The starting design is an 88-residue minibinder that lays a helix, two strands and nearby loops against a largely helical face of its target, the bacterial enamine deaminase RidA.

Target sequence: MFTLSYATPARVINLPKPNLPFSDGILVGNTLYVAGQNGMGANEKMVSGGIAPQTKMALSKIQKVVHEAGFRMKDVVSTTVYLSNMNDYQKMNTIYRRYFRNPTPTRVTVQVARLALNANIEISAIAVK

Starting design: SLEDLAFIRAQAKIAQEKLKGATPFEKNEILMEFLAIVKKRLKDNGIEVDVDVNVDEDEAYFFDENSEIILKTEDANDIDWDKVIALL

A model of the two together, with the target as the first chain:
Amino acid sequence: MFTLSYATPARVINLPKPNLPFSDGILVGNTLYVAGQNGMGANEKMVSGGIAPQTKMALSKIQKVVHEAGFRMKDVVSTTVYLSNMNDYQKMNTIYRRYFRNPTPTRVTVQVARLALNANIEISAIAVK
Amino acid sequence: SLEDLAFIRAQAKIAQEKLKGATPFEKNEILMEFLAIVKKRLKDNGIEVDVDVNVDEDEAYFFDENSEIILKTEDANDIDWDKVIALL
């Protein structure tokens, strides 16, 4: 009837140097929630070169969280893309398509007034096994 | 140049050794690092190469500047390095 009447255990996944008040990934049951990732590299500096390298860094970090959770990129069912400038949409897509194949995740893409750390892009994701 | 090719082949050998026993996410980082090192060497010599790689489920996909797949391997542990180097 009931297997558990309490909270489902959560597994926390963090990339190196997690000094921030949020986790990079939370796995609850078969659902993985991936925090918004931007173009900040492991050296704690925003990668230079604008939208293309920042998109690559953000998606590479999402992929790292996904793989560390034991998931595959094809398990990603939803992404949300935040751009500081919608003129970057096509350049973002060019890099973005390197990380997803059919079936591709659902997606929201929006322009915001400003992103943390003056990033050009931030991307969050949800994966389900 | 022959010197650049020798450098690239040496880096391929190093990457292939690192791939042994690597987890799926490590394989992605190993191949990304290989390309970054080689592209920096070529750029320092005036050659721009726009090739990128992504590994998922032990499959490696190589992309051109338009994100078209130009090489796919089905086992990242057994890369045909001659084909990869030909992309460069």

The binder's second helix sits against the target's K64 and H67. Its first strand runs past target K56, Q63 and M73, while its second strand and the following loop meet target T94, R97, R98 and R101. All structures and outcomes here are computed predictions, untested by experiment.

Q: Does E29L bring about stronger binding than that of the starting design?

A: No, predicted binding weakens sharply. E29, in the second helix, forms a salt bridge with target K64. Leucine has no charge to offer that lysine, and the candidate has no reliable bound position.

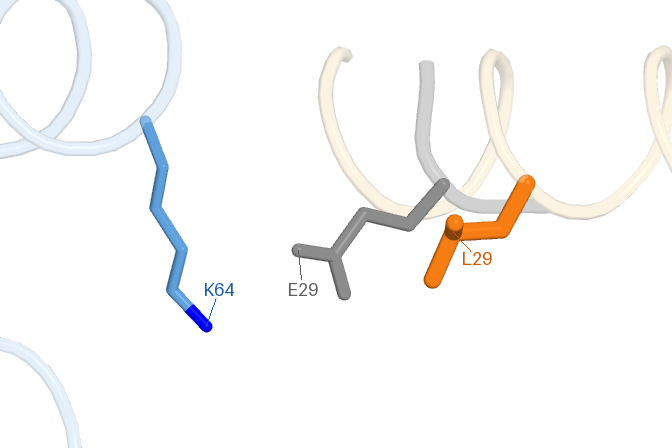
E29L beside target K64, with the old side chain in gray, the new one in orange and the target in blue. In every panel, a dashed line is a polar contact in that particular model; the description keeps to bonds found in a majority of the models.

Q: Imagine a version that differs from the running best only by D56H. How would its affinity compare?

A: Its predicted affinity is far lower. D56, on the first strand, hydrogen-bonds to target H67 and the backbone of M73. With histidine, no dependable complex emerges, suggesting that this spot needs a compact hydrogen-bond acceptor.

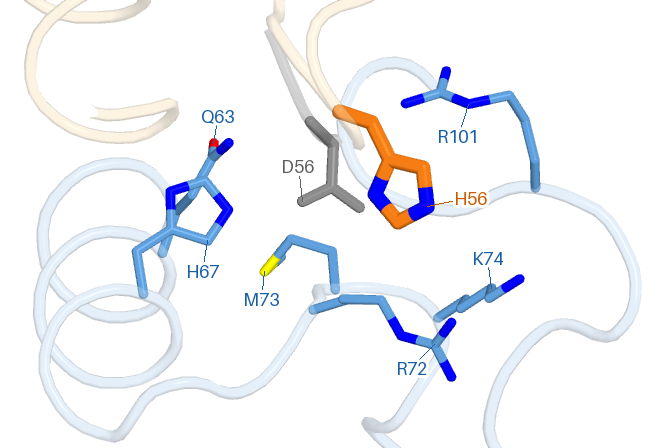
D56H laid onto the earlier design's pose, near target H67, R72 and M73.

Q: Is this binder improved by S67Q?

A: It appears not; modelled binding is much worse. The loop residue S67 nestles against target T94, R97 and R98, hydrogen-bonding to R98 and the T94 backbone. Glutamine is also polar but may be too long for that niche, and the binder's placement becomes uncertain.

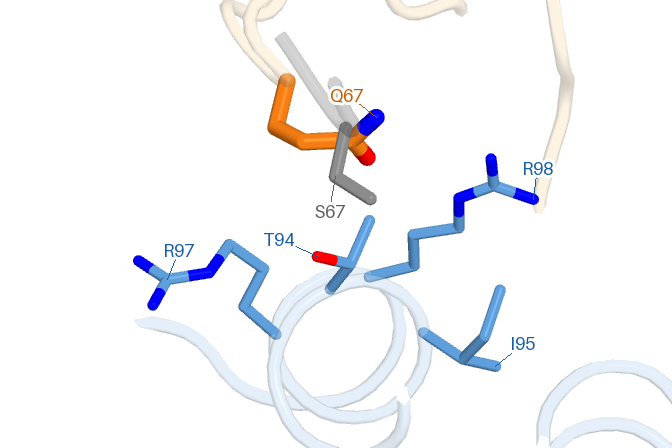
S67Q with target T94, I95, R97 and R98.

Q: Does D56Y strengthen binding?

A: No, binding is predicted to fall steeply. Tyrosine puts a large ring where aspartate bonds to target H67 and M73, and no convincing pose results. As with histidine, added bulk or lost charge could be responsible.

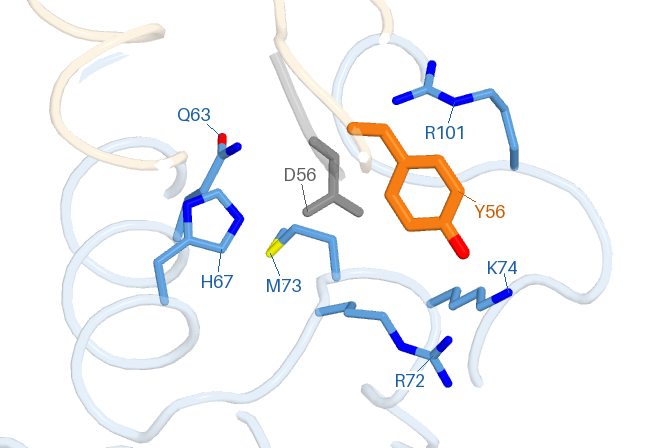
D56Y laid onto the earlier design's pose, near target H67, M73 and K74.

Q: How would affinity compare with F25I as the only replacement?

A: It is predicted to be lower. F25, in the second helix, rests on target K64 and H67. Isoleucine keeps H67 but trades K64 for target E68. A branched side chain may cover this patch less well than a flat ring.

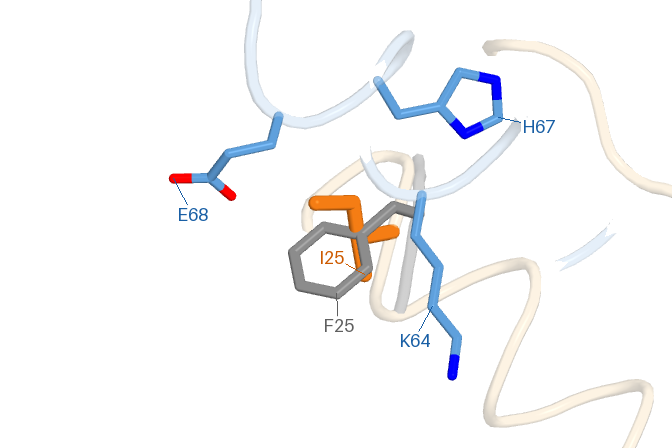
F25I with target K64, H67 and E68.

Q: Is the binder improved by N66E/S67L?

A: It appears not; computed binding worsens greatly, with no clear docking position. N66 only grazes target T94, whereas S67 makes hydrogen bonds that leucine's side chain cannot. That makes S67L the likelier cause, though the pair leaves the question open.

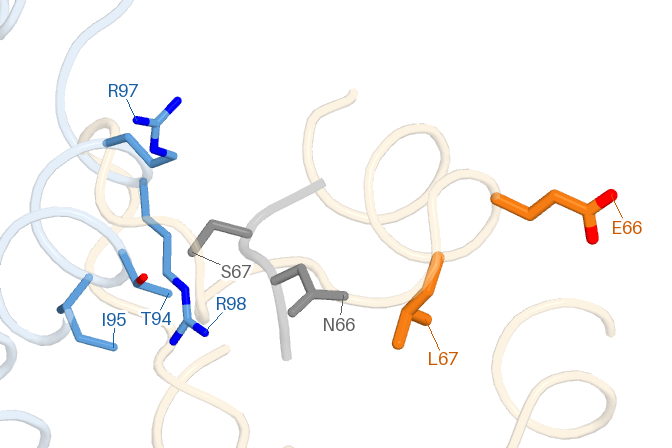
N66E/S67L laid onto the earlier design's pose, beside target T94, R97 and R98.

Q: Does S67E give stronger binding than the running best?

A: No, expected binding is far weaker. An acid might seem a natural partner for target R97 and R98, yet the binder cannot be placed with confidence. Serine's close fit against target T94 probably matters more than added charge.

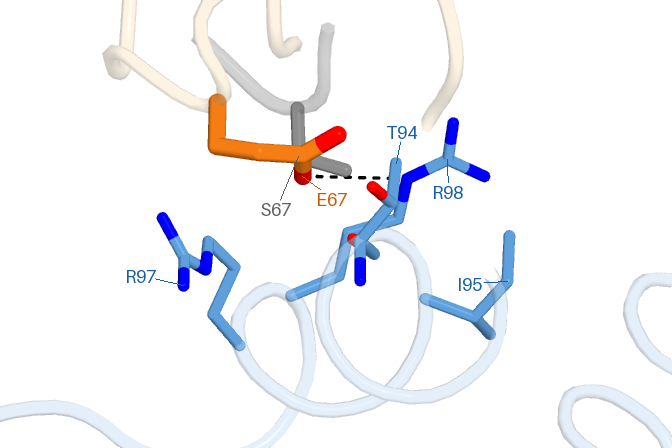
S67E with target T94, I95, R97 and R98.

Q: Suppose the binder carries Y61Q/N66T. How would its affinity compare?

A: Modelled affinity is much lower. Y61, on the second strand, lies against target R101, and aromatic rings suit arginine's flat end. Glutamine removes that ring while threonine alters a marginal contact with target T94. The pose is unresolved, and neither replacement can be blamed alone.

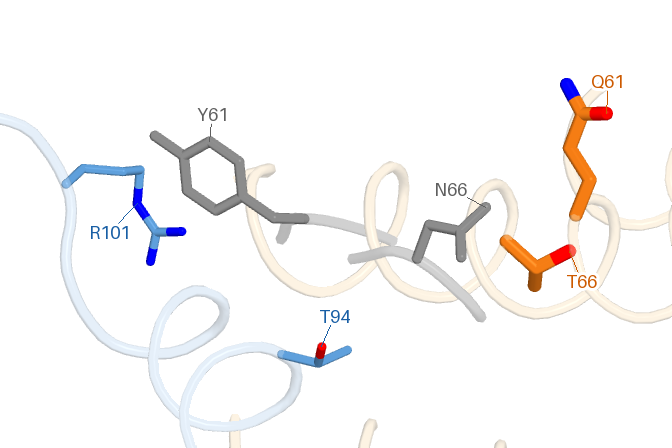
Y61Q/N66T laid onto the earlier design's pose, with target T94 and R101.

Q: Is the binder improved by F25N?

A: It appears so; predicted binding strengthens. Asparagine still rests on target K64 and H67, and adds hydrogen bonds to the target's K64 backbone, H67 and E68. This patch seems to reward polar groups that phenylalanine and isoleucine lack. Elsewhere, binder P24 gains contact with H67, and N54 loses its hydrogen bond to target R101. F25N is carried forward.

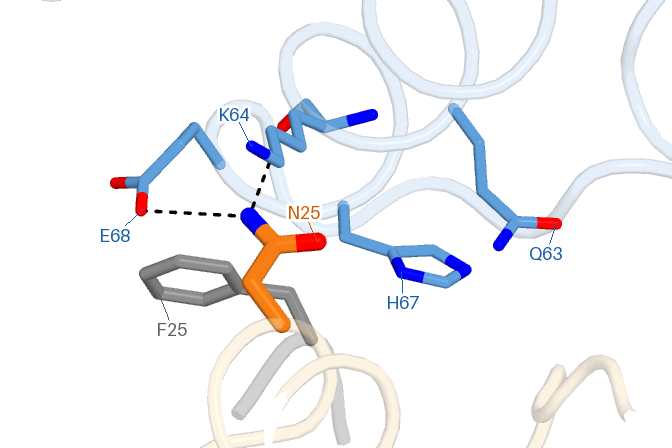
F25N with target Q63, K64, H67 and E68.

Q: Does E29I/S67G bring stronger binding than the new running best?

A: No, computed binding drops sharply and no trustworthy pose remains. Isoleucine cannot keep the salt bridge to target K64, and glycine removes the hydroxyl beside target T94 and R98. Either loss could be responsible.

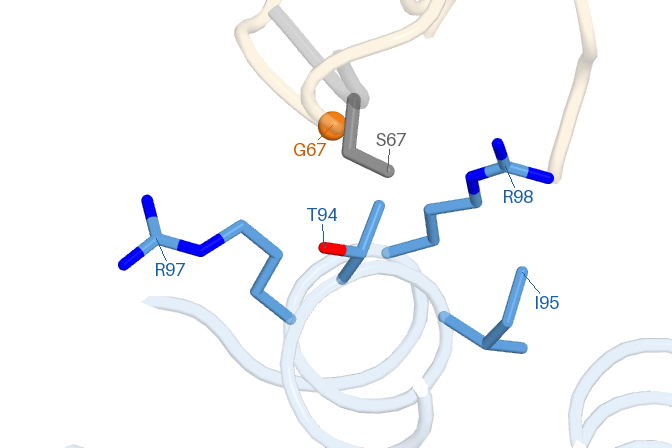
S67G with target T94, I95, R97 and R98.

Q: Imagine changing the running best only by M32E. What happens to affinity?

A: It is predicted to rise. M32, in the second helix, just brushes target K56, and glutamate lightly touches both K56 and target S60. An acid near lysine is plausibly favorable, but these faint contacts explain little, and binder V55 loses its backbone hydrogen bond to target Q63. M32E joins F25N in the running best.

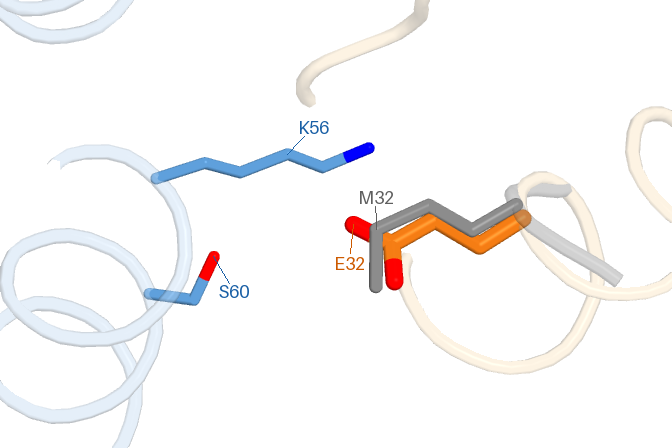
M32E with target K56 and S60.

Q: Is P24Q/S67Y an improvement?

A: It appears not; modelled binding worsens. Glutamine, in the second helix, touches target H67 as proline does. Tyrosine lies against target T94, I95 and R98 but forfeits serine's hydrogen bonds, and binder D64 loses its backbone bond to R98. Those losses may outweigh the restored V55 bond and a contact between binder E57 and target K74, though the replacements are not tested separately.

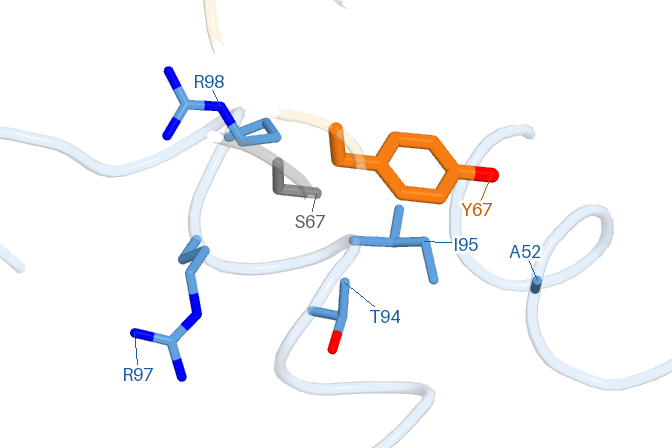
S67Y with target T94, I95, R97 and R98.

Q: Does N28G lead to stronger binding?

A: No, predicted binding weakens. N28 only skims target Q63 and H67, and glycine makes no lasting contact, although the V55 bond returns. Glycine's flexibility may also unsettle the second helix.

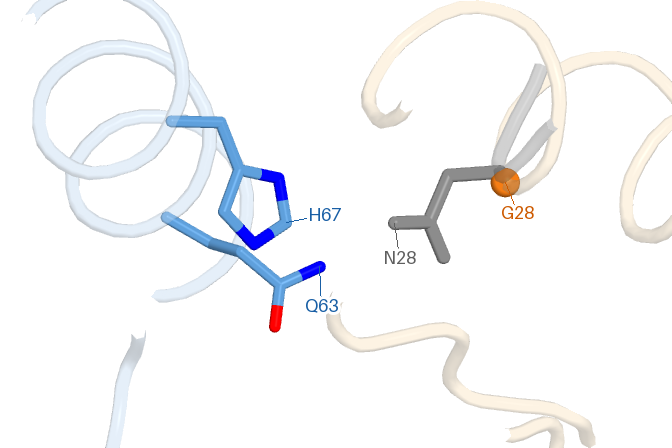
N28G with target Q63 and H67.

Q: How would a candidate differing only by E57W compare?

A: Its expected affinity is roughly unchanged. In the running best, the loop residue E57 leans on target R72. Tryptophan spreads across target H67, G70 and R72 and adds a backbone hydrogen bond to H67, while the V55 bond reappears. The broader contact brings no clear benefit, so E57 stays.

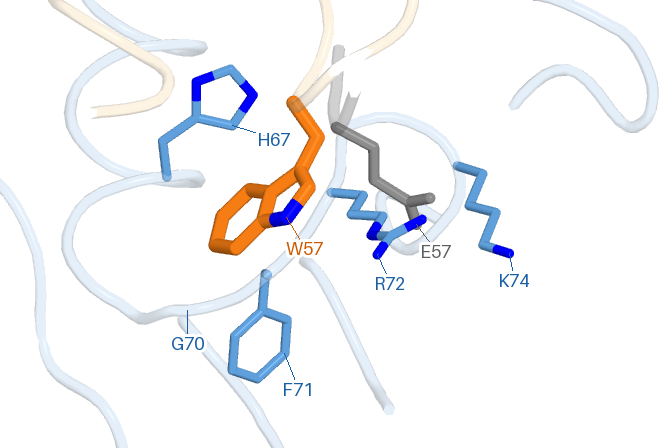
E57W with target H67, G70, R72 and K74.

Q: Is the binder improved by N54H?

A: It appears not; predicted binding is far worse. N54, on the first strand, hydrogen-bonds to target Q63 and touches Y99. Histidine keeps both contacts and also presses on Q63, but binder D64 loses its backbone bond to target R98. The larger ring may shift the binder, though the contacts hardly explain so large a drop.

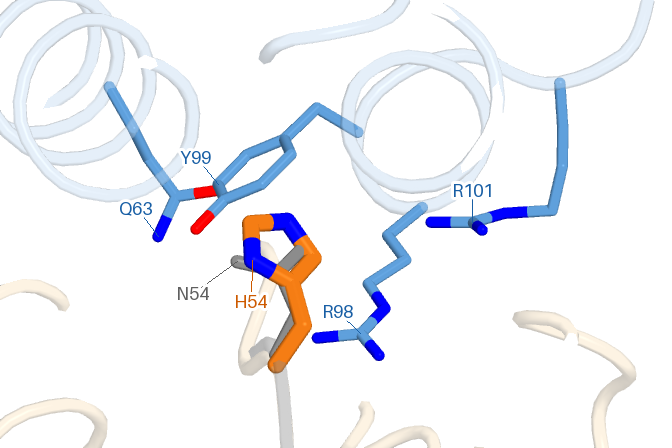
N54H with target Q63, R98, Y99 and R101.

Q: Does E65D produce stronger binding?

A: No, computed binding weakens. This loop position has little target contact itself, but shortening it appears to disturb other residues. Binder S67 loses its hold on target T94, and binder D52 loses its salt bridge to target R98. New salt bridges from the binder's E68 to target R98 and R101 apparently do not compensate.

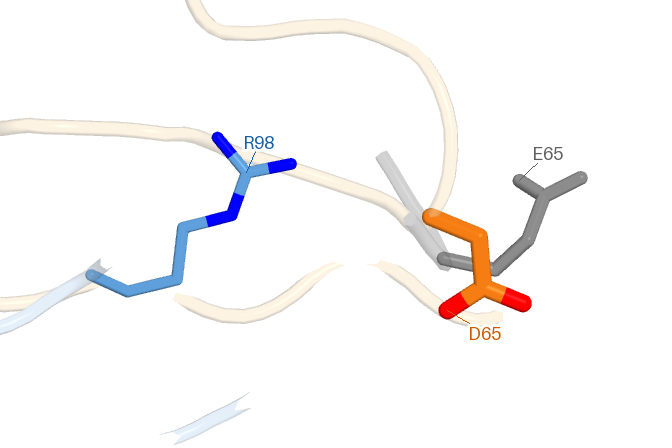
E65D with target R98.

Q: Imagine the running best with P24D/E57D. How would its affinity compare?

A: Its predicted affinity is higher. D24 keeps proline's contact with target H67. D57 still leans on target R72 and now forms salt bridges with both R72 and K74. The shorter acid may place its charge better, but the gain belongs to the pair, and both are kept.

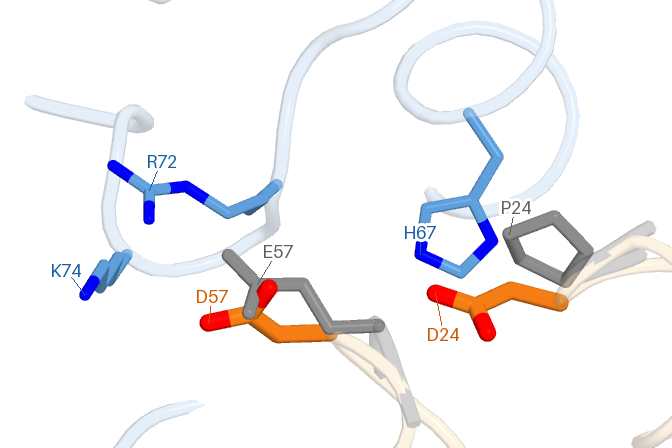
P24D/E57D with target H67, R72 and K74.

The best design overall carries P24D/F25N/M32E/E57D. It is predicted to bind far better than the starting design, with a confidently modelled interface.

Final design: SLEDLAFIRAQAKIAQEKLKGATDNEKNEILEEFLAIVKKRLKDNGIEVDVDVNVDDDEAYFFDENSEIILKTEDANDIDWDKVIALL

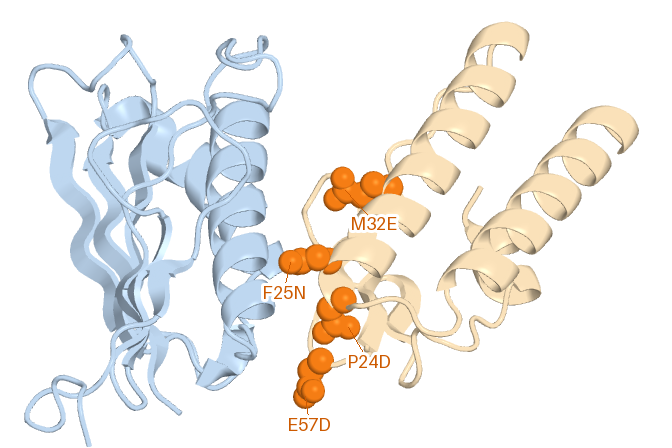
The whole final complex, with the target in pale blue, the binder in pale orange and side chains that differ from the start as orange spheres.

On this lysine- and arginine-rich face of RidA, the predictions favor compact polar and acidic side chains. Along the binder's first strand and the next loop, that means D52 for target K56 and R98, N54 for target Q63, D56 for target H67 and M73, and D57 for target R72 and K74. In the second helix, they favor asparagine at 25 to hydrogen-bond with target K64 and H67, and glutamate at 32. The binder's Y61 and F63 supply aromatic faces for target R101 and R98, while its D64 backbone and small S67 hydroxyl secure the loop around target R98 and T94.

The predictions argue against rings at binder positions 54 and 56, greasy residues at 29, glycine at 28 and a shorter acid at 65. Every candidate that replaces S67 fares worse, and extra contact alone, as with tryptophan at 57, earns no predicted gain.